The binder covers a surface made mostly of two loops on a DUF1311 domain-containing protein from Paracoccaceae. Both loops offer leucine or isoleucine side chains and open backbone groups, with acidic residues nearby. The binder is a helical minibinder of 76 residues.

Target sequence: MRFSLAICLAVLPALPLQAASCGVDLAAVEARIAELEGRYSLILSDIGCDLPQLDAHQLMCTAAETPGDDLWRMGRLDDLAWVYAVENATGQEVDLINPPRDEAFIAARDACTDAACLCSVLTEHTNASLGGTSPYPQ

Starting binder: VSDEDYKPLTPEQLAEFARSYDEAMARLAETGELPSGAEKVQRILDFIARKVAAGTATPRDQRFVAKVAEQLRRRQ

In silico complex, binder last:
């Protein structure tokens, strides 16, 4: 069935285009990340990509390795956005060793089983955290 | 801490701080009080140690180490 494999490959060449999961303005997301990283030094995700157990973690980690996929960057922006919100609300520098956690958000994110769910949960939480300085439509 | 002019760390200073941090976290792990960010901070410290050894550490890297050191002191 060598001709059948060639036919399948002809259908597949449309896949080299790396589609973004959420379709956000990725340049605006990256610009906002850079601004917040300049302020807070290094903020890393709580999601480990060595052996991700949750569907949500697998999706995020796959996006982290997919050029042009916005999902991982959206997660990174949200990590920074929460620190911004906590520092604004409290007037206090966050504890880097025991950082503030939004447990309701984390539960909602980790319950997601598809990219559309993650897009919605991340967008909503980042908008709530950054307010009018969020790069997302509101 | 408002120290905007952080001094560059030497490899020895960073190694000593990393050891002190490890010891503090090991004590907290034994009592079931390991902070949620402990492993994440350890990974960042390891990353910065590689940058110091390569001569590519930035002022932002130095600020992170200084902030963690101050926060660790306040826990003791």
């Amino acid at each position: 069935m060598r001709f059948s494999l060639a036919i399948c490959l002809a259908v597949l060449p449309a896949l080299p285009l790396q589609a973004a999961s959420c379709g956000v303005d990725l340049a605006a997301v990256e610009a906002r990340i850079a601004e917040l990283e300049g302020r807070y030094s290094l903020i890393l995700s709580d999601i480990g990509c060595d052996l991700p157990q949750l569907d949500a973690h697998q999706l995020m980690c796959t996006a982290a390795e997919t050029p042009g996929d916005d999902l991982w960057r959206m997660g990174r922006l949200d990590d920074l956005a929460w620190v911004y919100a906590v520092e604004n609300a409290t007037g206090q520098e966050v504890d880097l060793i025991n950082p503030p956690r939004d447990e309701a958000f984390i539960a909602a994110r980790d319950a997601c089983t598809d990219a559309a769910c993650l897009c919605s949960v991340l967008t909503e939480h980042t908008n709530a955290s950054l307010g009018g300085t969020s790069p997302y439509p509101q | 801490v408002s120290d905007e002019d952080y001094k560059p760390l030497t490899p020895e200073q960073l190694a000593e701080f990393a050891r002190s941090y490890d010891e503090a976290m090991a004590r907290l792990a034994e009592t079931g009080e390991l902070p949620s960010g402990a492993e994440k901070v350890q990974r960042i410290l390891d990353f910065i140690a590689r940058k110091v050894a390569a001569g590519t550490a930035t002022p932002r890297d130095q600020r992170f180490v200084a902030k963690v050191a101050e926060q660790l002191r306040r826990r003791q």

All structures and effects here are computed, not measured, and come from comparing interfaces in a structure prediction model.

At the start, the binder's Met25, Pro35, Val68 and Leu72 gather around the target's Ile97. Its second helix lies against the target's Leu42 and Leu44, and its third spans both loops. Each design is made from, and compared with, the best one so far, called the parent.

## Design 1: position 38

The first mutation is alanine 38 to glutamine, early in the second helix, where the alanine grazes the target's Ile97. The design is far less likely to bind, by the model, and is dropped. No reliable complex emerges, but a longer side chain may crowd the backbone hydrogen bond between the binder's neighbouring Gly37 and the target's Ile97.

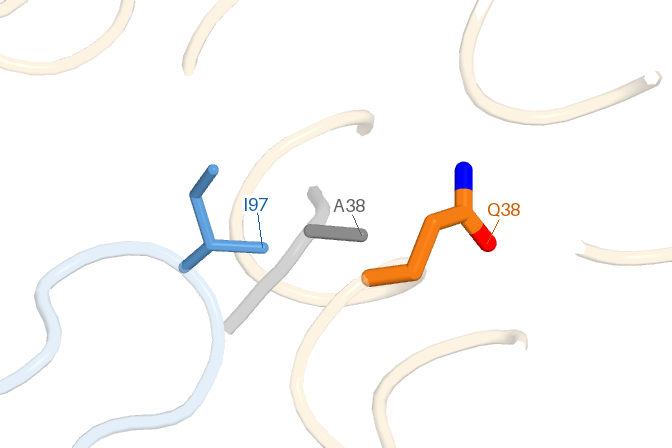
Alanine 38 to glutamine beside the target's Ile97, with the old side chain gray, the new one orange and the target blue. Dashes in these pictures mark polar contacts in a single prediction; the description keeps to bonds found in a majority of the models.

## Design 2: position 63

Next comes arginine 63 to tryptophan, in the third helix. The arginine hydrogen-bonds to the backbone of the target's Gly38. By the model, binding is much less likely, so the parent stays. The binder's placement becomes uncertain, perhaps because a rigid indole cannot reach that backbone as a flexible arginine does.

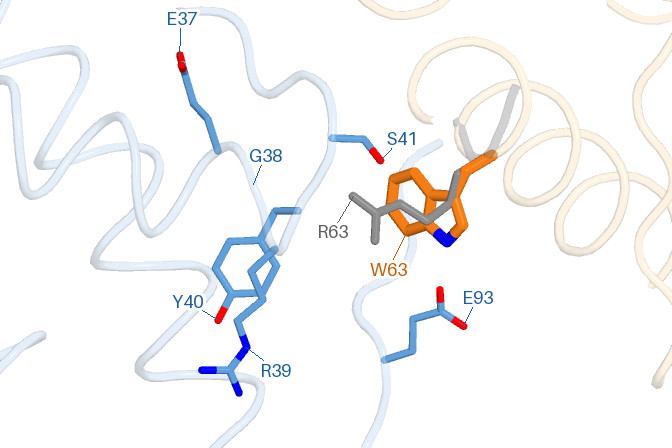
Arginine 63 to tryptophan, with the target's Glu37 through Ser41 and Glu93.

## Design 3: position 21

Tyrosine 21 to arginine replaces a first-helix ring that just brushes the target's Ile97. The model makes this design far less likely to bind, and it is set aside. It has no dependable contacts to inspect, though a charge probably sits poorly among the hydrophobic residues surrounding that isoleucine.

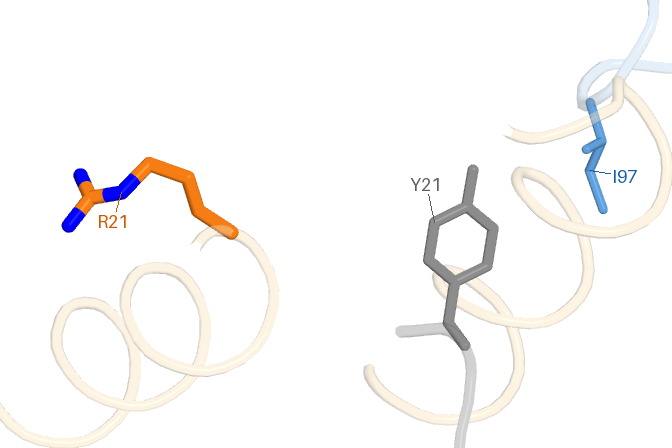
Tyrosine 21 to arginine, next to the target's Ile97.

## Design 4: position 40

In the second helix, lysine 40 to serine shortens a residue that rests on the target's Leu44 and hydrogen-bonds to its backbone. Binding becomes far less likely in the model, and the lysine stays. The complex is poorly defined; serine is presumably too short to do either job.

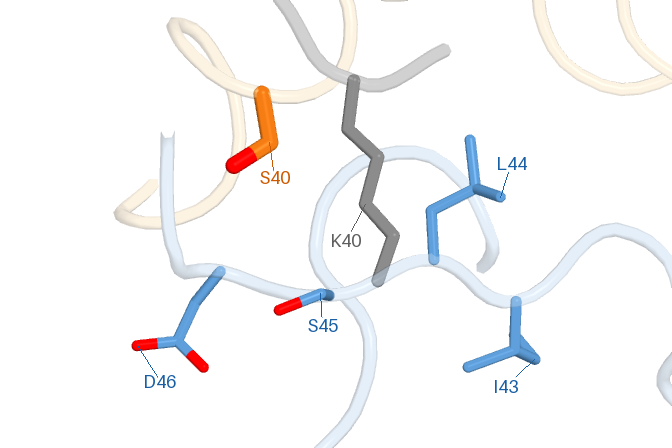
Lysine 40 to serine, with the target's Ile43 through Asp46.

## Design 5: position 60

Arginine 60 to histidine alters a third-helix residue in light contact with the target's Glu37, Gly38 and Ser41. This design is much less likely to bind, by the model, and is not kept. It finds no settled position. Histidine is shorter and mostly neutral, so an attraction to the glutamate may be lost.

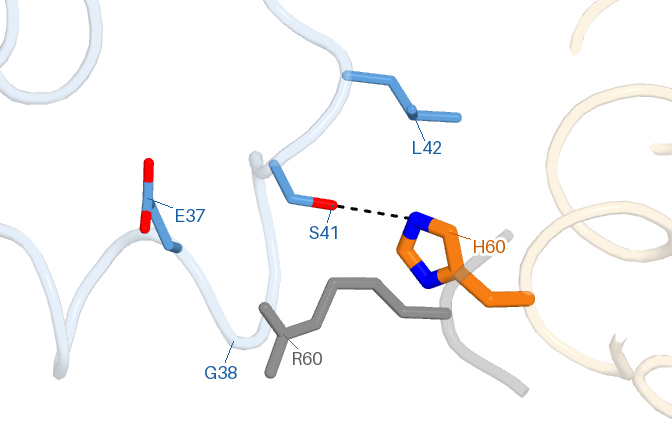
Arginine 60 to histidine, near the target's Glu37, Gly38, Ser41 and Leu42.

## Design 6: position 63

Arginine 63 to glutamine revisits the hydrogen bond to the backbone of the target's Gly38. The model finds binding far less likely, leaving the parent in place. No convincing interface forms. Glutamine can donate hydrogen bonds too, which suggests that the arginine's reach or charge matters.

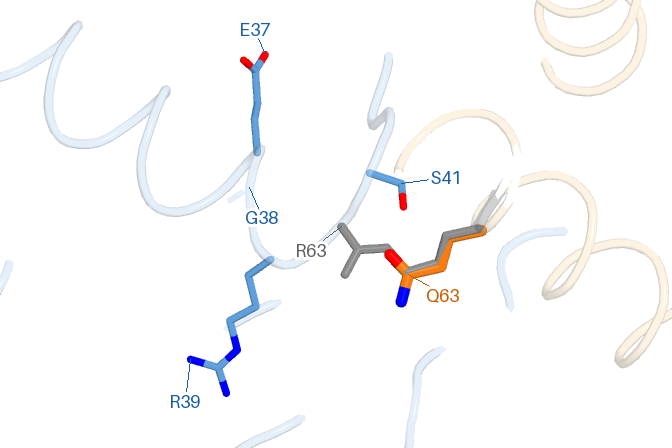
Arginine 63 to glutamine, with the target's Glu37, Gly38, Arg39 and Ser41.

## Design 7: position 67

Lysine 67 to asparagine changes a third-helix residue that forms a salt bridge with the target's Glu93 and leans on its Leu96. Binding is much less likely, by the model, and the mutation is discarded. The docking is unreliable, plausibly because asparagine has neither the charge for the glutamate nor the hydrocarbon stem for the leucine.

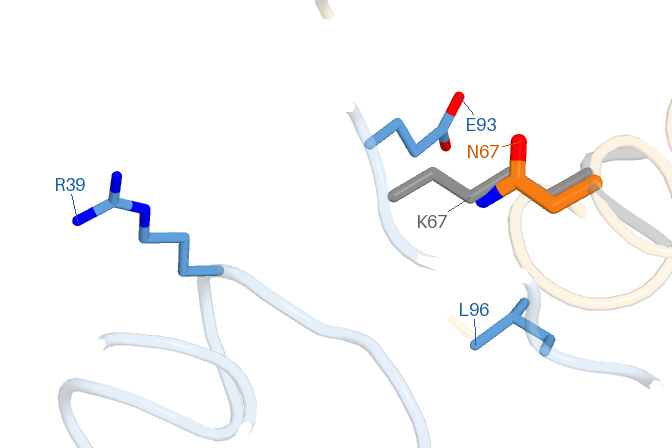
Lysine 67 to asparagine, with the target's Arg39, Glu93 and Leu96.

## Design 8: position 63

Arginine 63 to tyrosine puts a phenol in place of the group that bonds to the target's Gly38 backbone. In the model the design is far less likely to bind, so arginine remains. The arrangement cannot be trusted, but tyrosine, glutamine and tryptophan all remove a positive charge, a possible common cause.

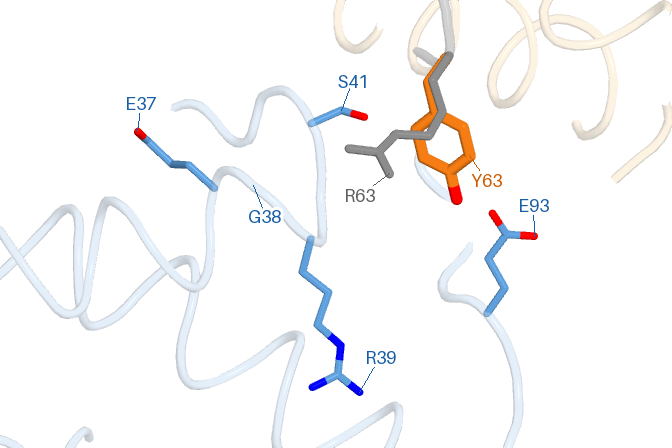
Arginine 63 to tyrosine, near the target's Glu37, Gly38 and Glu93.

## Design 9: position 21

Tyrosine 21 to phenylalanine takes the hydroxyl off the ring that skims the target's Ile97. The design is predicted to bind more tightly and becomes the parent. The binder's Phe21 now sits properly against the isoleucine. Taken with the arginine result, this suggests that the position prefers a wholly nonpolar side chain.

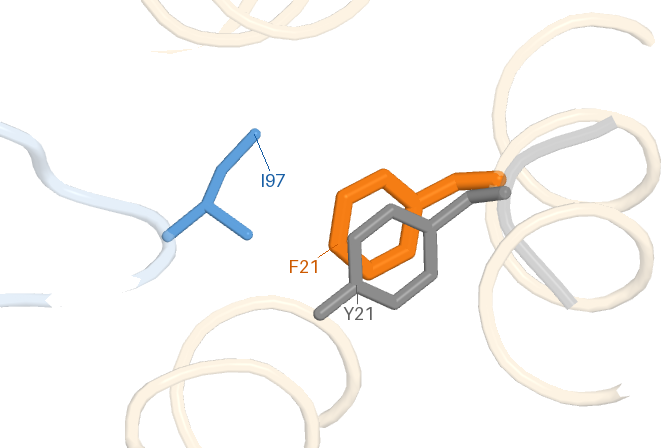
Tyrosine 21 to phenylalanine, beside the target's Ile97.

## Design 10: positions 21, 40, 63 and 67

This design combines phenylalanine 21 to tyrosine, lysine 40 to glutamate, arginine 63 to phenylalanine and lysine 67 to threonine. The first three old residues meet the target's Ile97, Leu44 and Gly38 respectively, while the last engages its Glu93, Leu96 and Arg39 backbone.

By the model, binding is far less likely, and design 9 remains the parent. There is no credible complex. Stripping positive charge from a face that meets acidic residues could be responsible, but no single mutation can be blamed.

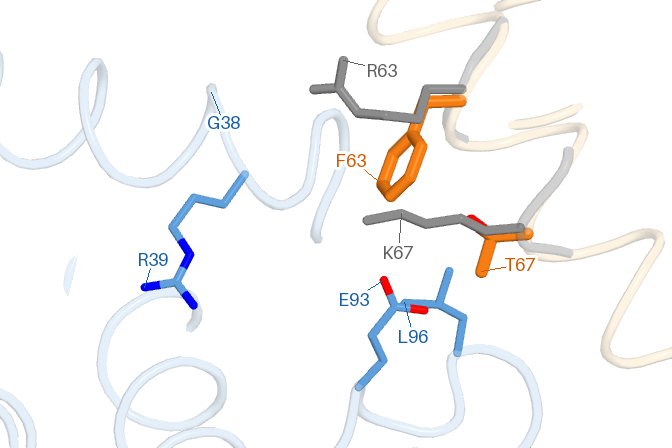
Lysine 67 to threonine and arginine 63 to phenylalanine, with the target's Gly38, Arg39, Glu93 and Leu96.

## Design 11: positions 18, 44, 47 and 75

The mutations are alanine 18 to methionine, isoleucine 44 to methionine, phenylalanine 47 to leucine and arginine 75 to tyrosine. The binder's Ala18 and Phe47, in the first and second helices, have no lasting target contact. Its Ile44 lies on the target's Leu42 and Leu44, while its Arg75, late in the third helix, pairs with the target's Asp95 and touches Ile97.

The combination is predicted to bind more tightly, and all four mutations carry forward. The binder's Met44 keeps the leucine contacts, and its Tyr75 hydrogen-bonds to the target's Asp95 while lying against that residue and Ile97. Positions 18 and 47 still make no steady contact.

Elsewhere, the binder's Arg60 gains a salt bridge to the target's Glu37, and its Phe64 and Leu72 settle on the target's Leu42 and Ile97 respectively. The binder's Ile48 and Arg60 lose their packing on the target's Leu42 and Gly38. The interface seems to reseat, and the credit cannot be divided among the mutations.

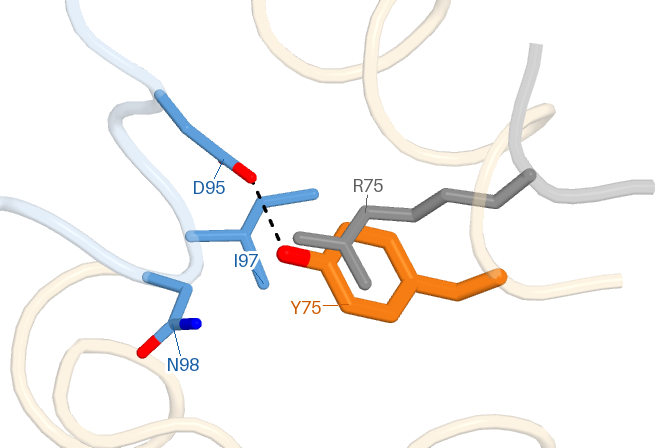
Arginine 75 to tyrosine, with the target's Asp95, Ile97 and Asn98.

## Design 12: positions 21, 43, 60 and 75

Here phenylalanine 21 to tyrosine comes with arginine 43 to leucine, arginine 60 to methionine and tyrosine 75 to serine. Both old rings touch the target's Ile97, and the tyrosine also bonds to its Asp95. The binder's Arg43 grazes the target's Ser45, and its Arg60 meets the target's Glu37 and Leu42.

The design is predicted to bind more weakly, so design 11 stays. The binder's Tyr21 only skims the isoleucine, its Leu43 and Ser75 have no steady partner, and its Met60 packs without a salt bridge. The binder's Arg74 gains a bridge to the target's Glu93, but Met25, Ser36 and Ala38 of the binder lose contacts with the target's Ile97 or Asn98. A looser hold on that loop is a likely joint effect.

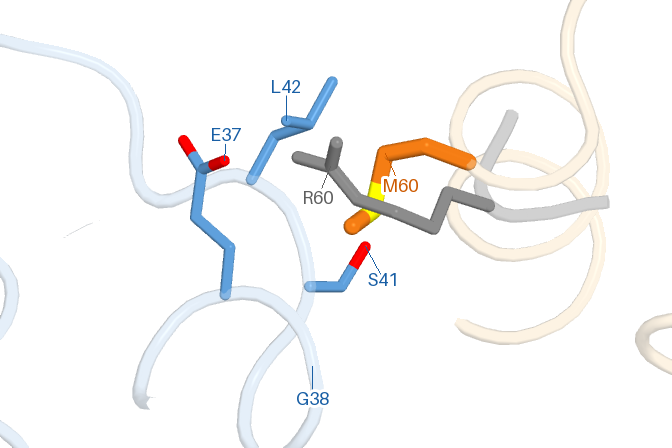
Arginine 60 to methionine, with the target's Glu37, Gly38, Ser41 and Leu42.

## Design 13: positions 40, 41, 60 and 67

Lysine 40 to arginine and valine 41 to methionine accompany arginine 60 to tryptophan and lysine 67 to tyrosine. The first lysine lies along the target's Leu44 through Asp46, and the valine brushes its Leu44, Leu96 and Ile97. The other two form salt bridges with the target's Glu37 and Glu93.

Binding is much less likely, by the model, and none of these is kept. The binder has no well-defined position. Lost charge pairing and added bulk are both plausible causes.

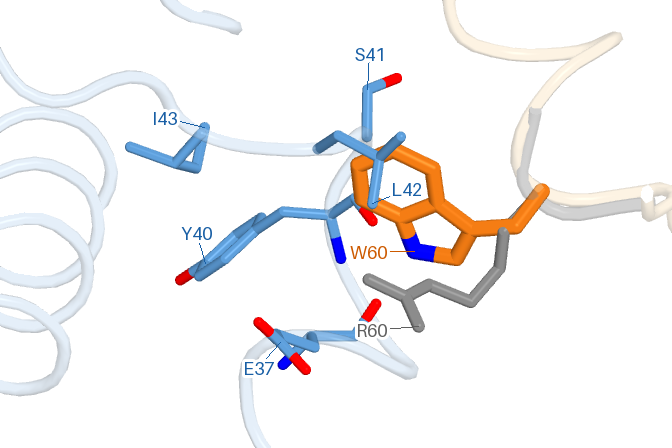
Arginine 60 to tryptophan, with the target's Glu37 and Tyr40 through Ile43.

## Design 14: position 67

Lysine 67 to asparagine returns on the current parent, where the lysine still pairs with the target's Glu93 and touches its Leu96. The design is predicted to bind more weakly and is dropped. The asparagine hydrogen-bonds to the target's Ser41 instead, apparently too little to replace the salt bridge and packing.

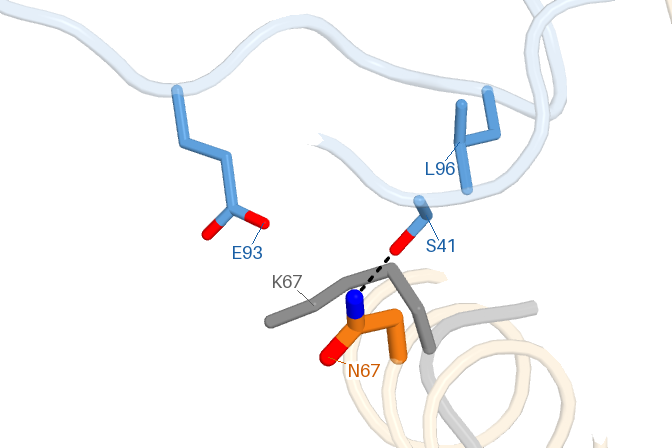
Lysine 67 to asparagine, with the target's Ser41, Glu93 and Leu96.

## Design 15: position 36

Serine 36 to arginine falls in the loop before the second helix, where the serine's backbone and side chain hydrogen-bond to the target's Asn98. Predicted to bind more tightly, this design becomes the parent.

The arginine keeps the backbone bond, adds a hydrogen bond to the target's Pro99 backbone, and lies against its Arg101 despite their like charges. The binder's Lys40 gains bonds to the backbone of the target's Ser45 and Ile47, while its Arg60 and Leu72 lose packing on the target's Glu37 and Ile97. The longer reach probably outweighs the repulsion.

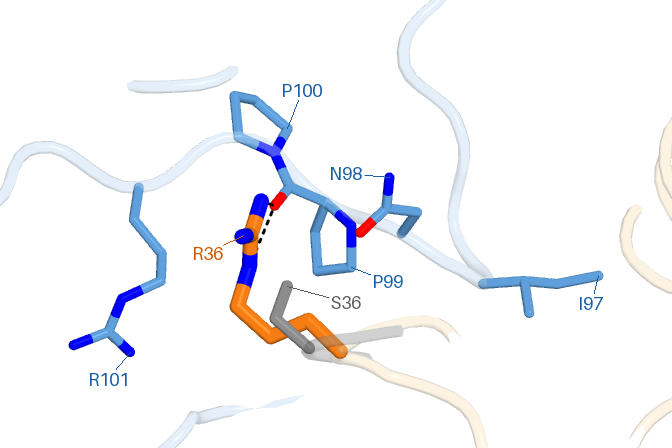
Serine 36 to arginine, along the target's Ile97 through Arg101.

## Design 16: positions 36, 38, 63 and 75

Arginine 36 to tyrosine is joined by alanine 38 to valine, arginine 63 to methionine and tyrosine 75 to phenylalanine. The first arginine engages the target's Asn98, Pro99 and Arg101. The alanine and second arginine lightly touch its Ile97 and Ser41 respectively, and the tyrosine meets its Asp95 and Ile97.

The model makes binding far less likely, and design 15 stays. No trustworthy interface remains. Lost hydrogen bonds may contribute, as may changes at positions 38 and 63, both sensitive earlier.

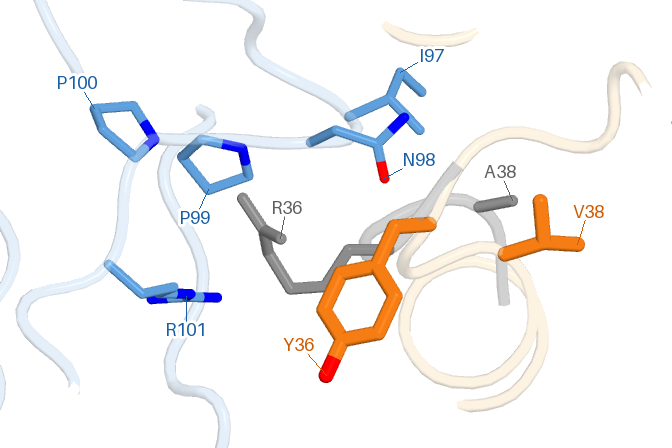
Arginine 36 to tyrosine and alanine 38 to valine, with the target's Ile97 through Arg101.

## Design 17: position 41

Valine 41 to alanine trims a second-helix residue in glancing contact with the target's Leu44, Leu96 and Ile97. The design is predicted to bind far more weakly, so the valine is retained.

Alanine no longer reaches the target's Leu44. The binder's Arg36 trades its bonds to the target's Asn98 and Pro99 for a salt bridge with Glu103. The binder's Lys40 shifts a backbone bond from the target's Ser45 to Leu44, and its Lys67 gains packing on the target's Glu93. The valine may fill space that keeps the binder aligned with both loops.

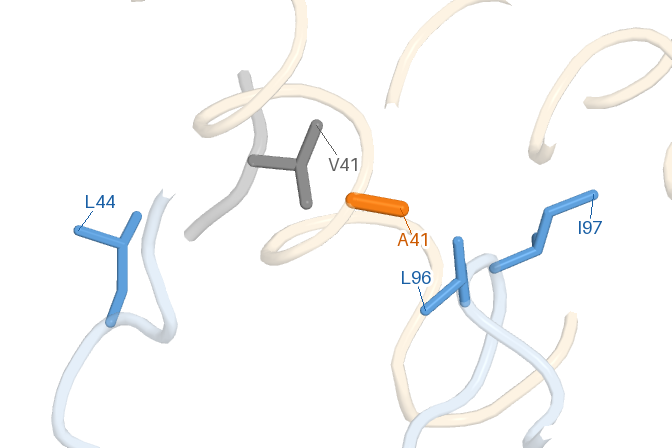
Valine 41 to alanine, with the target's Leu44, Leu96 and Ile97.

## What this target wants

The best overall is design 15, predicted to bind far more tightly than the start. It carries Met18, Phe21, Arg36, Met44, Leu47 and Tyr75.

Final binder: VSDEDYKPLTPEQLAEFMRSFDEAMARLAETGELPRGAEKVQRMLDLIARKVAAGTATPRDQRFVAKVAEQLRRYQ

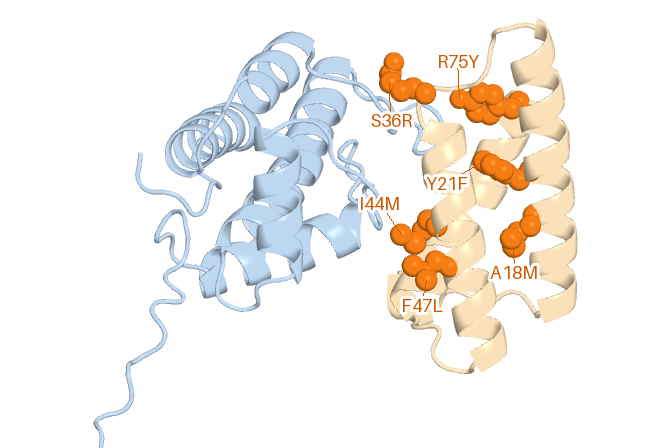
The whole final complex, target pale blue and binder pale orange, with side chains that differ from the start as orange spheres.

The predictions favor a largely nonpolar enclosure for the target's Ile97, built from the binder's Phe21, Met25, Pro35, Val68 and Tyr75. Hydrophobic side chains at binder positions 44 and 64 cover the target's Leu42 and Leu44. Close by, the predictions favor keeping the binder's Ala38 and Val41, however slight their contacts look.

Around this core, they favor hydrogen bonds to the target's loop backbones, from the binder's Gly37 and its long Arg36, Lys40 and Gln71. They also favor positive charges facing the acidic rim: the binder's Arg43 and Arg60 meet the target's Asp50 and Glu37, and its Lys67 and Arg74 meet the target's Glu93. Several of these roles rest on modelled contacts alone.

By these predictions, a binder should avoid polarity at position 21, extra bulk at 38, shorter side chains at 40 and 41, and neutral replacements at 60, 63 and 67.